Designing a minibinder against GrpE

The site on GrpE from Candidatus Nealsonbacteria is a long, mostly helical surface where hydrophobic side chains lie among acids and bases. A binder has to cover the greasy parts without burying an unpartnered charge or crowding the helices.

Target sequence: MTDKEDLKKELEECQKLKEEYLLGWKRERADFINFKKDEASRIERAVERTEEDIIEELLPVLDSIYLAEGVNPEDPCLEGVVKIKEMALNFFKKAGVEEIECLGKEFDPYCHEAVQMVDKPEEKDKIIEVIKRGYVFNGKVLRPAKVKVAK

Starting binder, 93 residues with three helices: SIIEDLQDALDDLEDIVDDGEEASDEFAEAAVELIEELIEKYAEKLEANLLKPEDGNLSPSQKAAIAYTAFSFRYQLQGIFNSRKEERAARRQ

Modelled complex:
């Protein structure tokens, strides 16, 4: 083989590698552009999941407020507890959290958890008592309500 | 945003604590501590949710872009949170 033919072959191999790297670079660039195009949606979903996580951590606080409200209705401190409850309910309403309707409604296993069945045939299949309140966030059940259901 | 709503809730709760000297103050103080913790951890929670592999495998460049976004968000929020926290403390004096 002549030195010119060896150099020509090396050039052709180099050009083939260059084309392969260029195609790889174009593919990677296109993938990243598409990834960046979806960035707003990806952030929005992560924000919504983060909001859900935060709201779930606040639910025990709301439970404690309701418990404190019921312990001593004649306590002078109750005015402060009612104010805190109203602030919490307003915060949840602004965030898109809704309390699951229970009393007098028919039991729905999607959003209610029956902890006890009570013999009361005139109200069969209806919720007669709420043990623990349940909540919905943006159409998703965060926590089912714990209820007593008539049988 | 939920961060602004949490900051506003802190302001309102601290007003209740300052006005009251009763048992309801313990609930308000516990709520303040929890809300402050949630605000401080918001960026960490957001980063964790951004890194979940729900959409399949992420390339190294995609992971780096997410990490940069999360770091930038954490830096901005920490600055805002610290500023609002110092402002609330000054009001109680």

All structures and outcomes here were model predictions, not experimental measurements. Each step applied mutations to the binder that was the running best at the time.

Step 1. L34->F, L38->K and L46->F were predicted to be binding-neutral. In binder helix 2, F34 reached target E57 and V61, and F46 added target I43. K38 traded a hydrophobic contact with target L58 for a salt bridge to E57. The extra contacts brought no net benefit, and the starting design stayed.

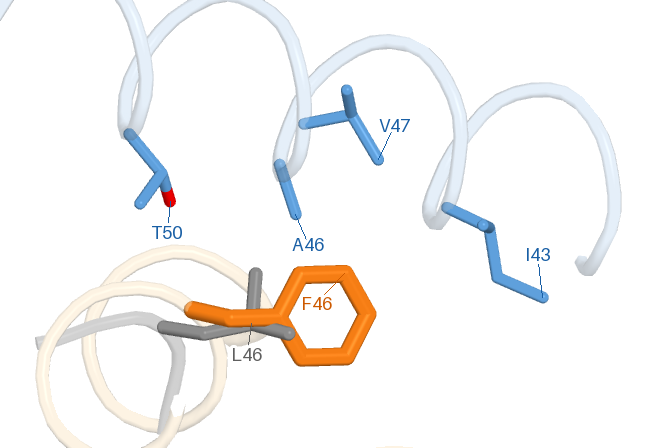
L46->F beside target I43, A46, V47 and T50, with the old side chain gray, the new one orange and target residues blue. These views use one predicted model apiece and draw its polar contacts as dashes; only those that persist from model to model count as bonds in the text.

Step 2. Given E22->M, Y42->L and A65->V, the variant was expected to fall short of the running best. Binder Y42 had spanned target T50 and I54, whereas leucine reached only I54. V65 in helix 3 added target F35, and loop residue M22 stayed peripheral. Losing the broad ring was a plausible cause, though it was not tested alone.

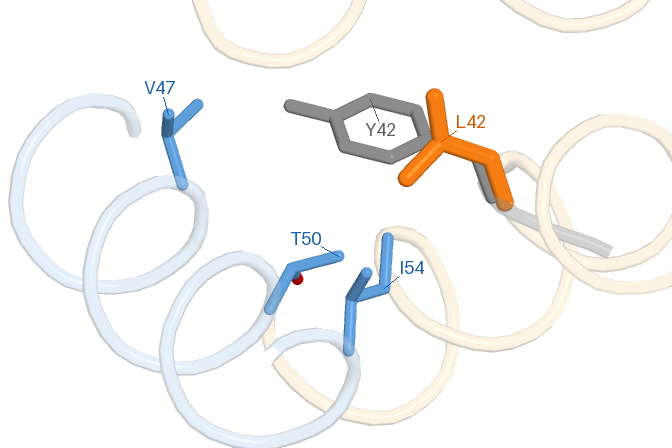
Y42->L with target V47, T50 and I54.

Step 3. The modelled effect of I2->V, S24->D and Q62->K was favorable for binding, and all three were carried forward. V2 in helix 1 kept the contacts with target E51, I54 and F91, K62 stayed against target F35, and D24 gave up target G80. Elsewhere, binder F27 and A31 picked up target V81 and I84. The helices may have seated better, but no single mutation could be credited.

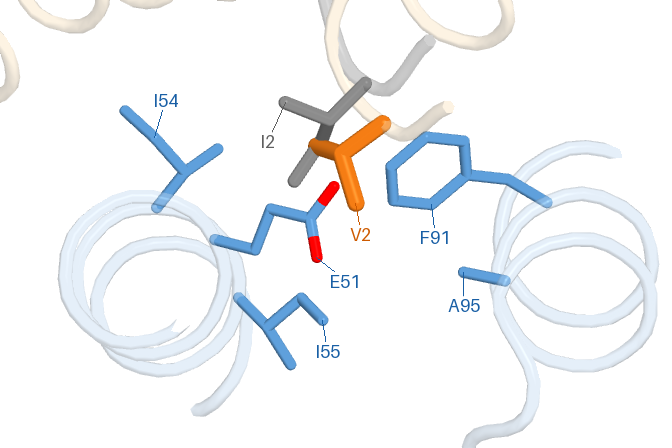
I2->V with target E51, I54, I55, F91 and A95.

Step 4. D12->E, F27->L and T69->N came out neutral for predicted binding and were not kept. Binder E12 leaned further onto target M87, and L27 met target G80 and I84 as well as V81. N69 preserved the hydrogen bond to target E39 but lost I43, while binder A31 lost target I84. Gains and losses may have cancelled.

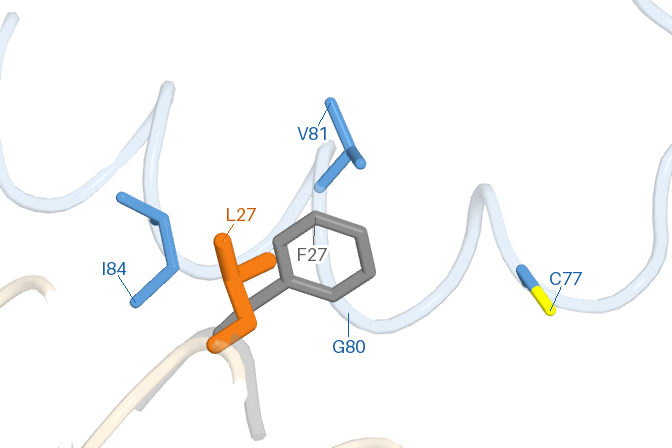
F27->L with target C77, G80, V81 and I84.

Step 5. With L50->N, K52->L and E54->L, the variant was expected to bind far less well, and it could not be placed reliably. Binder L50, at the end of helix 2, had covered target I43 and A46, and loop residue E54 had paired with target R45. K52 had no lasting partner. Turning a hydrophobic contact polar while removing a salt bridge probably undermined this region.

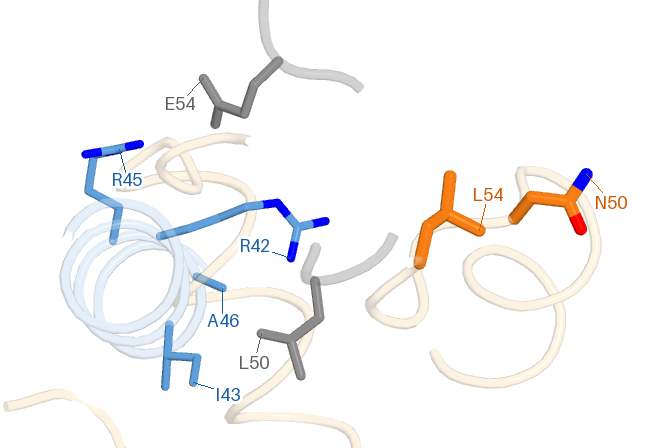
E54->L and L50->N, overlaid on the earlier pose, with target R42, I43, R45 and A46.

Step 6. The computed effect of I16->L, F73->Y and G79->A was favorable, making this the running best. Binder Y73 lay against target I43 as phenylalanine had, while L16 and A79 had no persistent target contact. Binder L38 gained target I54, but the contacts explained little. Alanine in place of glycine might have stabilized helix 3.

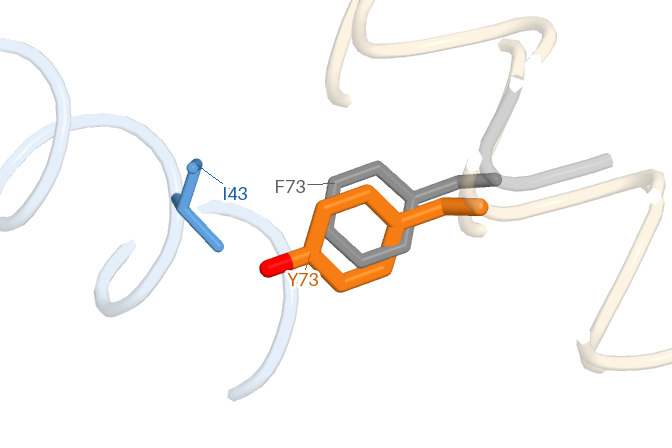
F73->Y with target I43.

Step 7. Y42->R, K52->T and I66->L were a large predicted loss. Binder R42 held target I54 but lost T50, and binder F27 and A31 came away from the target's G80, V81 and I84 patch. L66 kept its partners, and T52 removed a positive charge near target R49. As in step 2, suspicion fell on losing the ring at position 42.

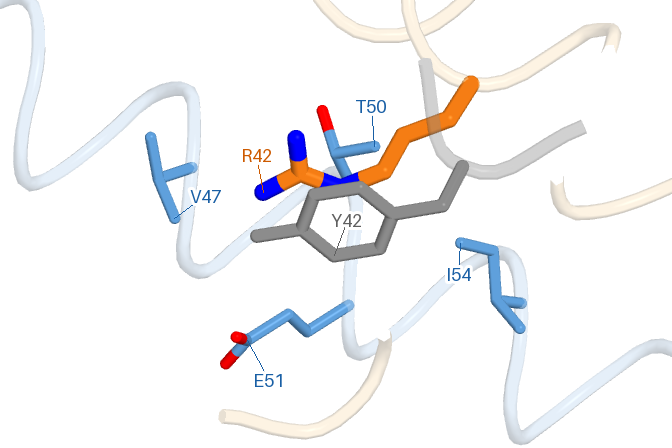
Y42->R with target V47, T50, E51 and I54.

Step 8. Given D5->I, L46->G and L50->A, the variant was expected to fall far short, with no trustworthy placement. Binder D5 had rested against target F91 and K94, while the two leucines had covered target I43, A46, V47 and T50. Trimming both probably removed too much hydrophobic surface, and glycine may also have weakened helix 2.

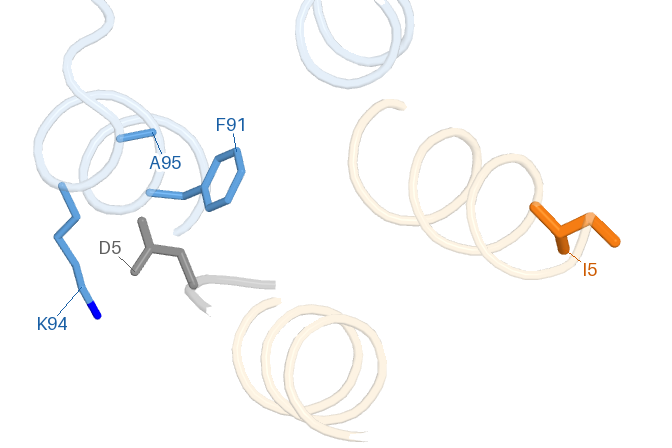
D5->I, overlaid on the earlier pose, with target F91, K94 and A95.

Step 9. The predicted effect of K45->R, L50->Y and K62->R was neutral, so the running best stood. Binder R45 retained the salt bridge to target E57, while R62 stayed on target F35 but lost the pairing with D31. Y50 still covered target I43 and A46 and kept the backbone hydrogen bond to R42. A large ring could apparently stand in for leucine.

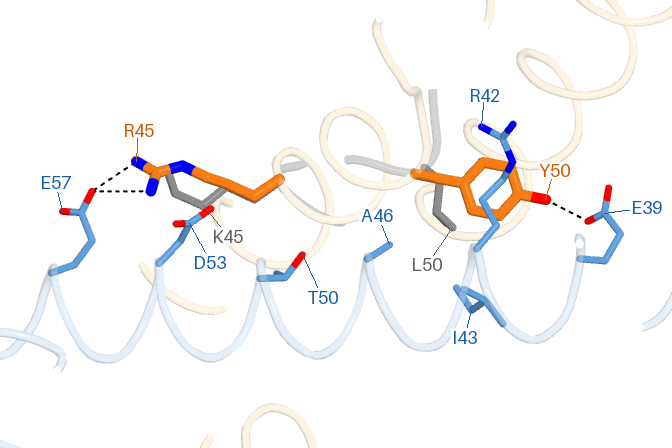
L50->Y and K45->R with target E39, R42, I43, A46, T50, D53 and E57.

Step 10. D24->S, F27->Y and I66->E were a loss for modelled binding. Binder D24 had formed a salt bridge with target K83 in the running best, which serine could not do. Y27 kept target V81 but lost G80. E66 gained a salt bridge to target R42, yet put a charge against target F35, perhaps a poor trade.

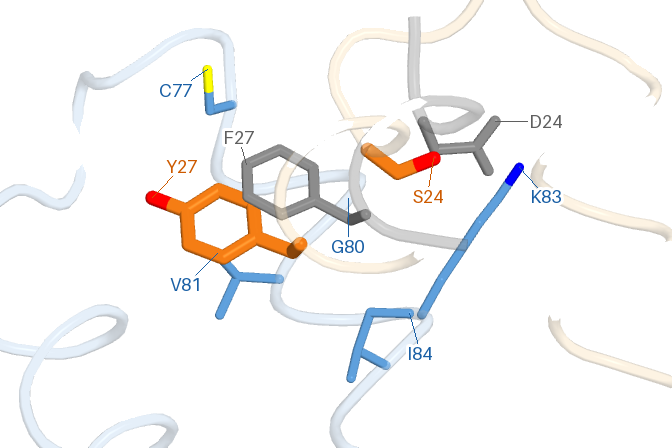
F27->Y and D24->S with target C77, G80, V81, K83 and I84.

Step 11. With L13->M, Y42->F and L50->H, predicted binding fell far below the running best, and the binder's position became uncertain. Binder L13 had touched target M87, and Y42 had covered target T50 and I54. Both replacements were conservative, so the more polar histidine facing target I43 and A46 was the likeliest culprit.

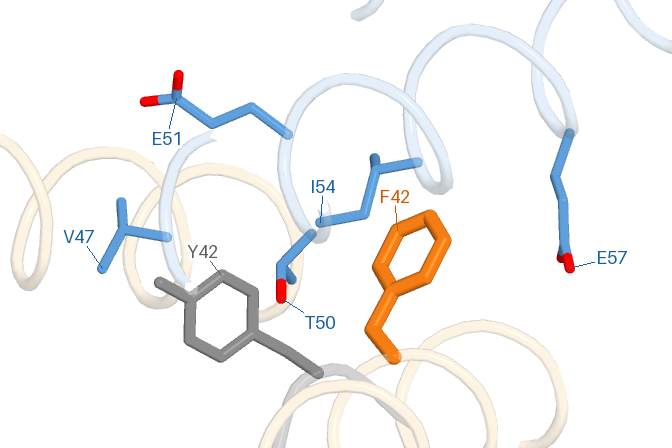
Y42->F with target V47, T50, E51, I54 and E57.

Step 12. The computed effect of S1->R, K41->L and T69->F was strongly unfavorable, leaving no dependable complex. Binder S1 had only grazed target E51, but K41 had paired with target E57 and T69 had hydrogen-bonded to target E39. Neither leucine nor phenylalanine could satisfy those carboxylates, and the ring may also have crowded target I43.

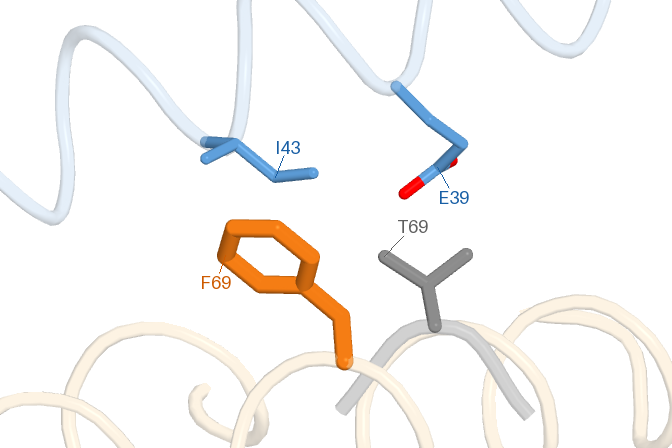
T69->F with target E39 and I43.

Step 13. K41->H, L46->S and K62->H were a large predicted loss, again without a reliable pose. Binder K41 and K62 had formed salt bridges with target E57 and D31, and histidine, shorter and mostly uncharged, probably could not replace them. Serine also put a hydroxyl where binder L46 had met target A46 and V47.

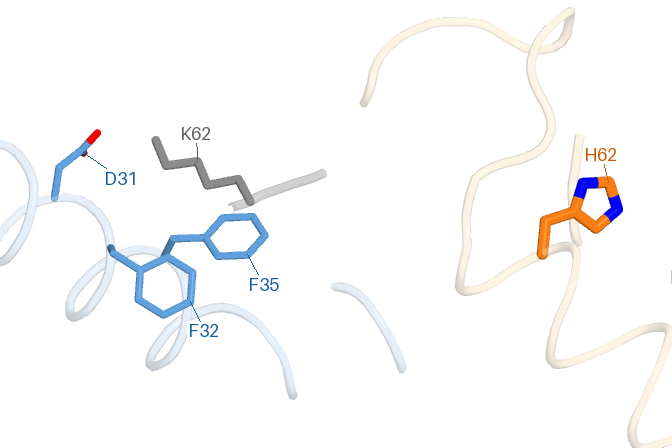
K62->H, overlaid on the earlier pose, with target D31, F32 and F35.

Step 14. Given L6->W, L13->Y and N49->M, the variant was expected to bind far worse, and its placement was unresolved. Binder L6 and L13 had fitted against target F91 and M87, where bulky rings may not have had room. Methionine also lacked the amide through which binder N49 had hydrogen-bonded to target T50.

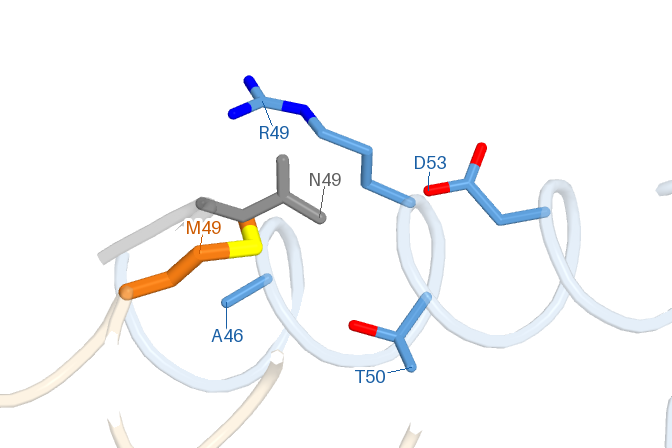
N49->M with target A46, R49, T50 and D53.

Step 15. The modelled effect of D24->Y, L46->A and K52->D was unfavorable. Binder Y24 settled on target G80, sacrificing the salt bridge to K83. Binder A46 only brushed target T50, and D52 formed no salt bridge with target R49 despite the charge reversal. As in step 10, a decline accompanied removal of D24, though other mutations came with it.

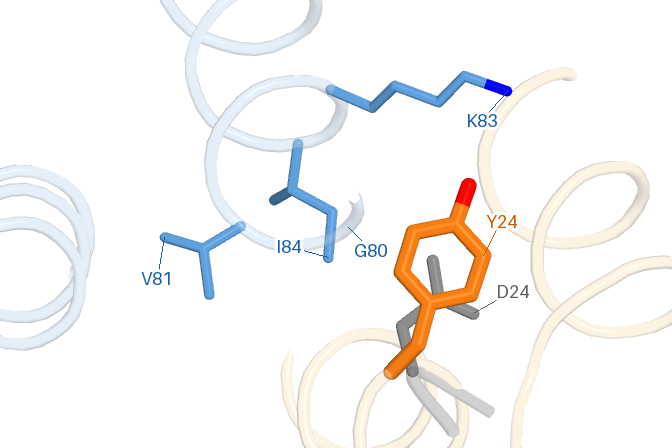
D24->Y, with the old binder overlaid on the new pose, beside target G80, V81, K83 and I84.

Step 16. L50->S, E54->R and K62->G were a large loss in predicted binding, with no convincing pose. Serine withdrew hydrophobic cover from target I43 and A46, and binder R54 put a like charge where glutamate had paired with target R45. Glycine removed the side chain that had met target D31, F32 and F35. Any of these could have contributed.

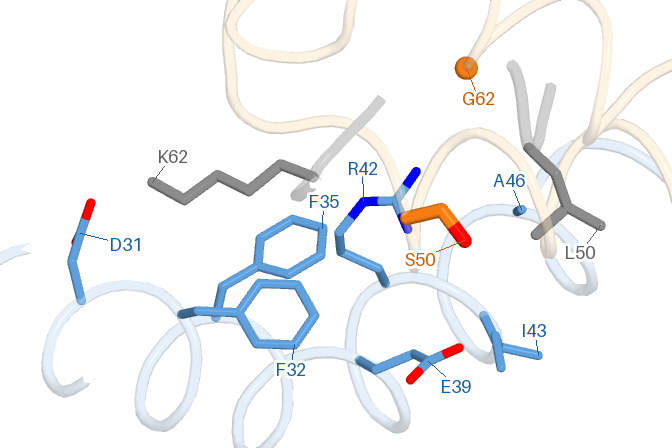
L50->S and K62->G, overlaid on the earlier pose, with target D31, F32, F35, E39, R42, I43 and A46.

Step 17. With L13->A, D19->E and L46->A, the variant was expected to surpass the running best, and it took over. Binder A13 only skimmed target M87, E19 had no stable contact, and binder A46 retained just target T50. Meanwhile, binder V2 reached target F137, Y42 added target E51, and Y73 shifted from target I43 to V47. Smaller side chains may have let the helices settle closer, although L46->A had also appeared in step 15, so its value remained uncertain.

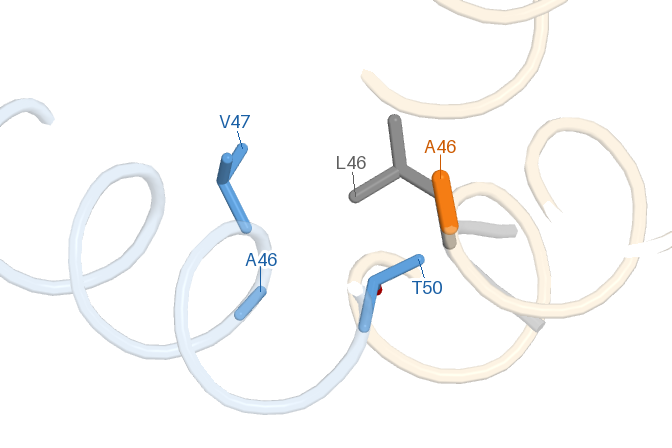
L46->A with target A46, V47 and T50.

Step 18. The predicted effect of F27->L, Y42->F and R88->Q was neutral, and they were not adopted. Binder L27 kept target G80 and V81 but lost I84, and Q88 stayed clear of the target. F42 preserved the contacts with target T50, E51 and I54, suggesting that the ring mattered more than the hydroxyl and had not caused the loss in step 11.

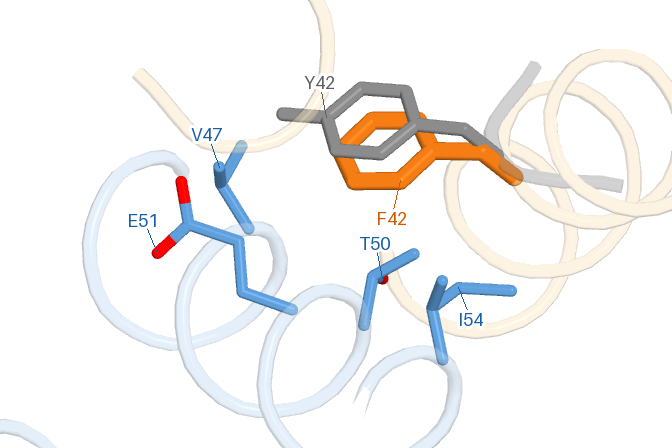
Y42->F with target V47, T50, E51 and I54.

The best design came from step 17 and also carried the mutations of steps 3 and 6. It was predicted to bind far better than the start, with a confidently modelled interface.

Final sequence: SVIEDLQDALDDAEDLVDEGEEADDEFAEAAVELIEELIEKYAEKAEANLLKPEDGNLSPSKKAAIAYTAFSYRYQLQAIFNSRKEERAARRQ

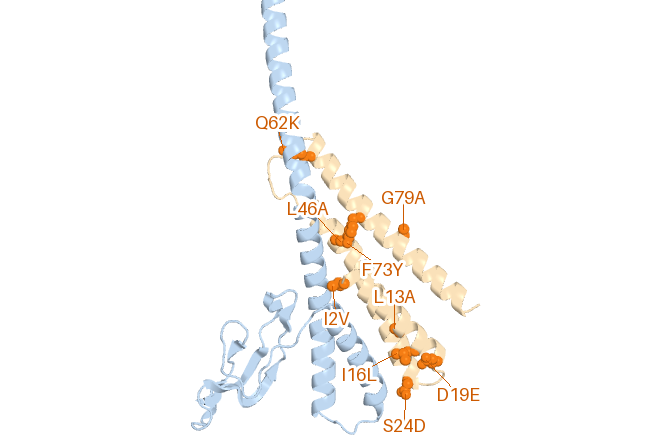
The final complex, with the target pale blue, the binder pale orange and side chains that differ from the start as orange spheres.

Although mutations were never tested singly, the predictions favored a hydrophobic strip with polar partners along its edge. Binder position 50 suited leucine or tyrosine over target I43 and A46, and position 42 an aromatic ring over target T50 and I54. Position 27 accepted phenylalanine or leucine near target V81. Binder V2 and L6 covered target F91, while positions 13 and 46 could be as small as alanine.

At the edge, the predictions favored binder K41 and a basic residue at 45 facing target E57, E54 facing target R45, and a long basic side chain at 62 over target F35. Hydrogen-bonding residues at 49 and 69 suited target T50 and E39. Binder D24 was less certain, since it ended up near the like charge of target E79. The changes to avoid were small or polar residues at 50, loss of the ring at 42, bulky rings at 6, 13 or 69, and removal of the charges at 41, 54 or 62.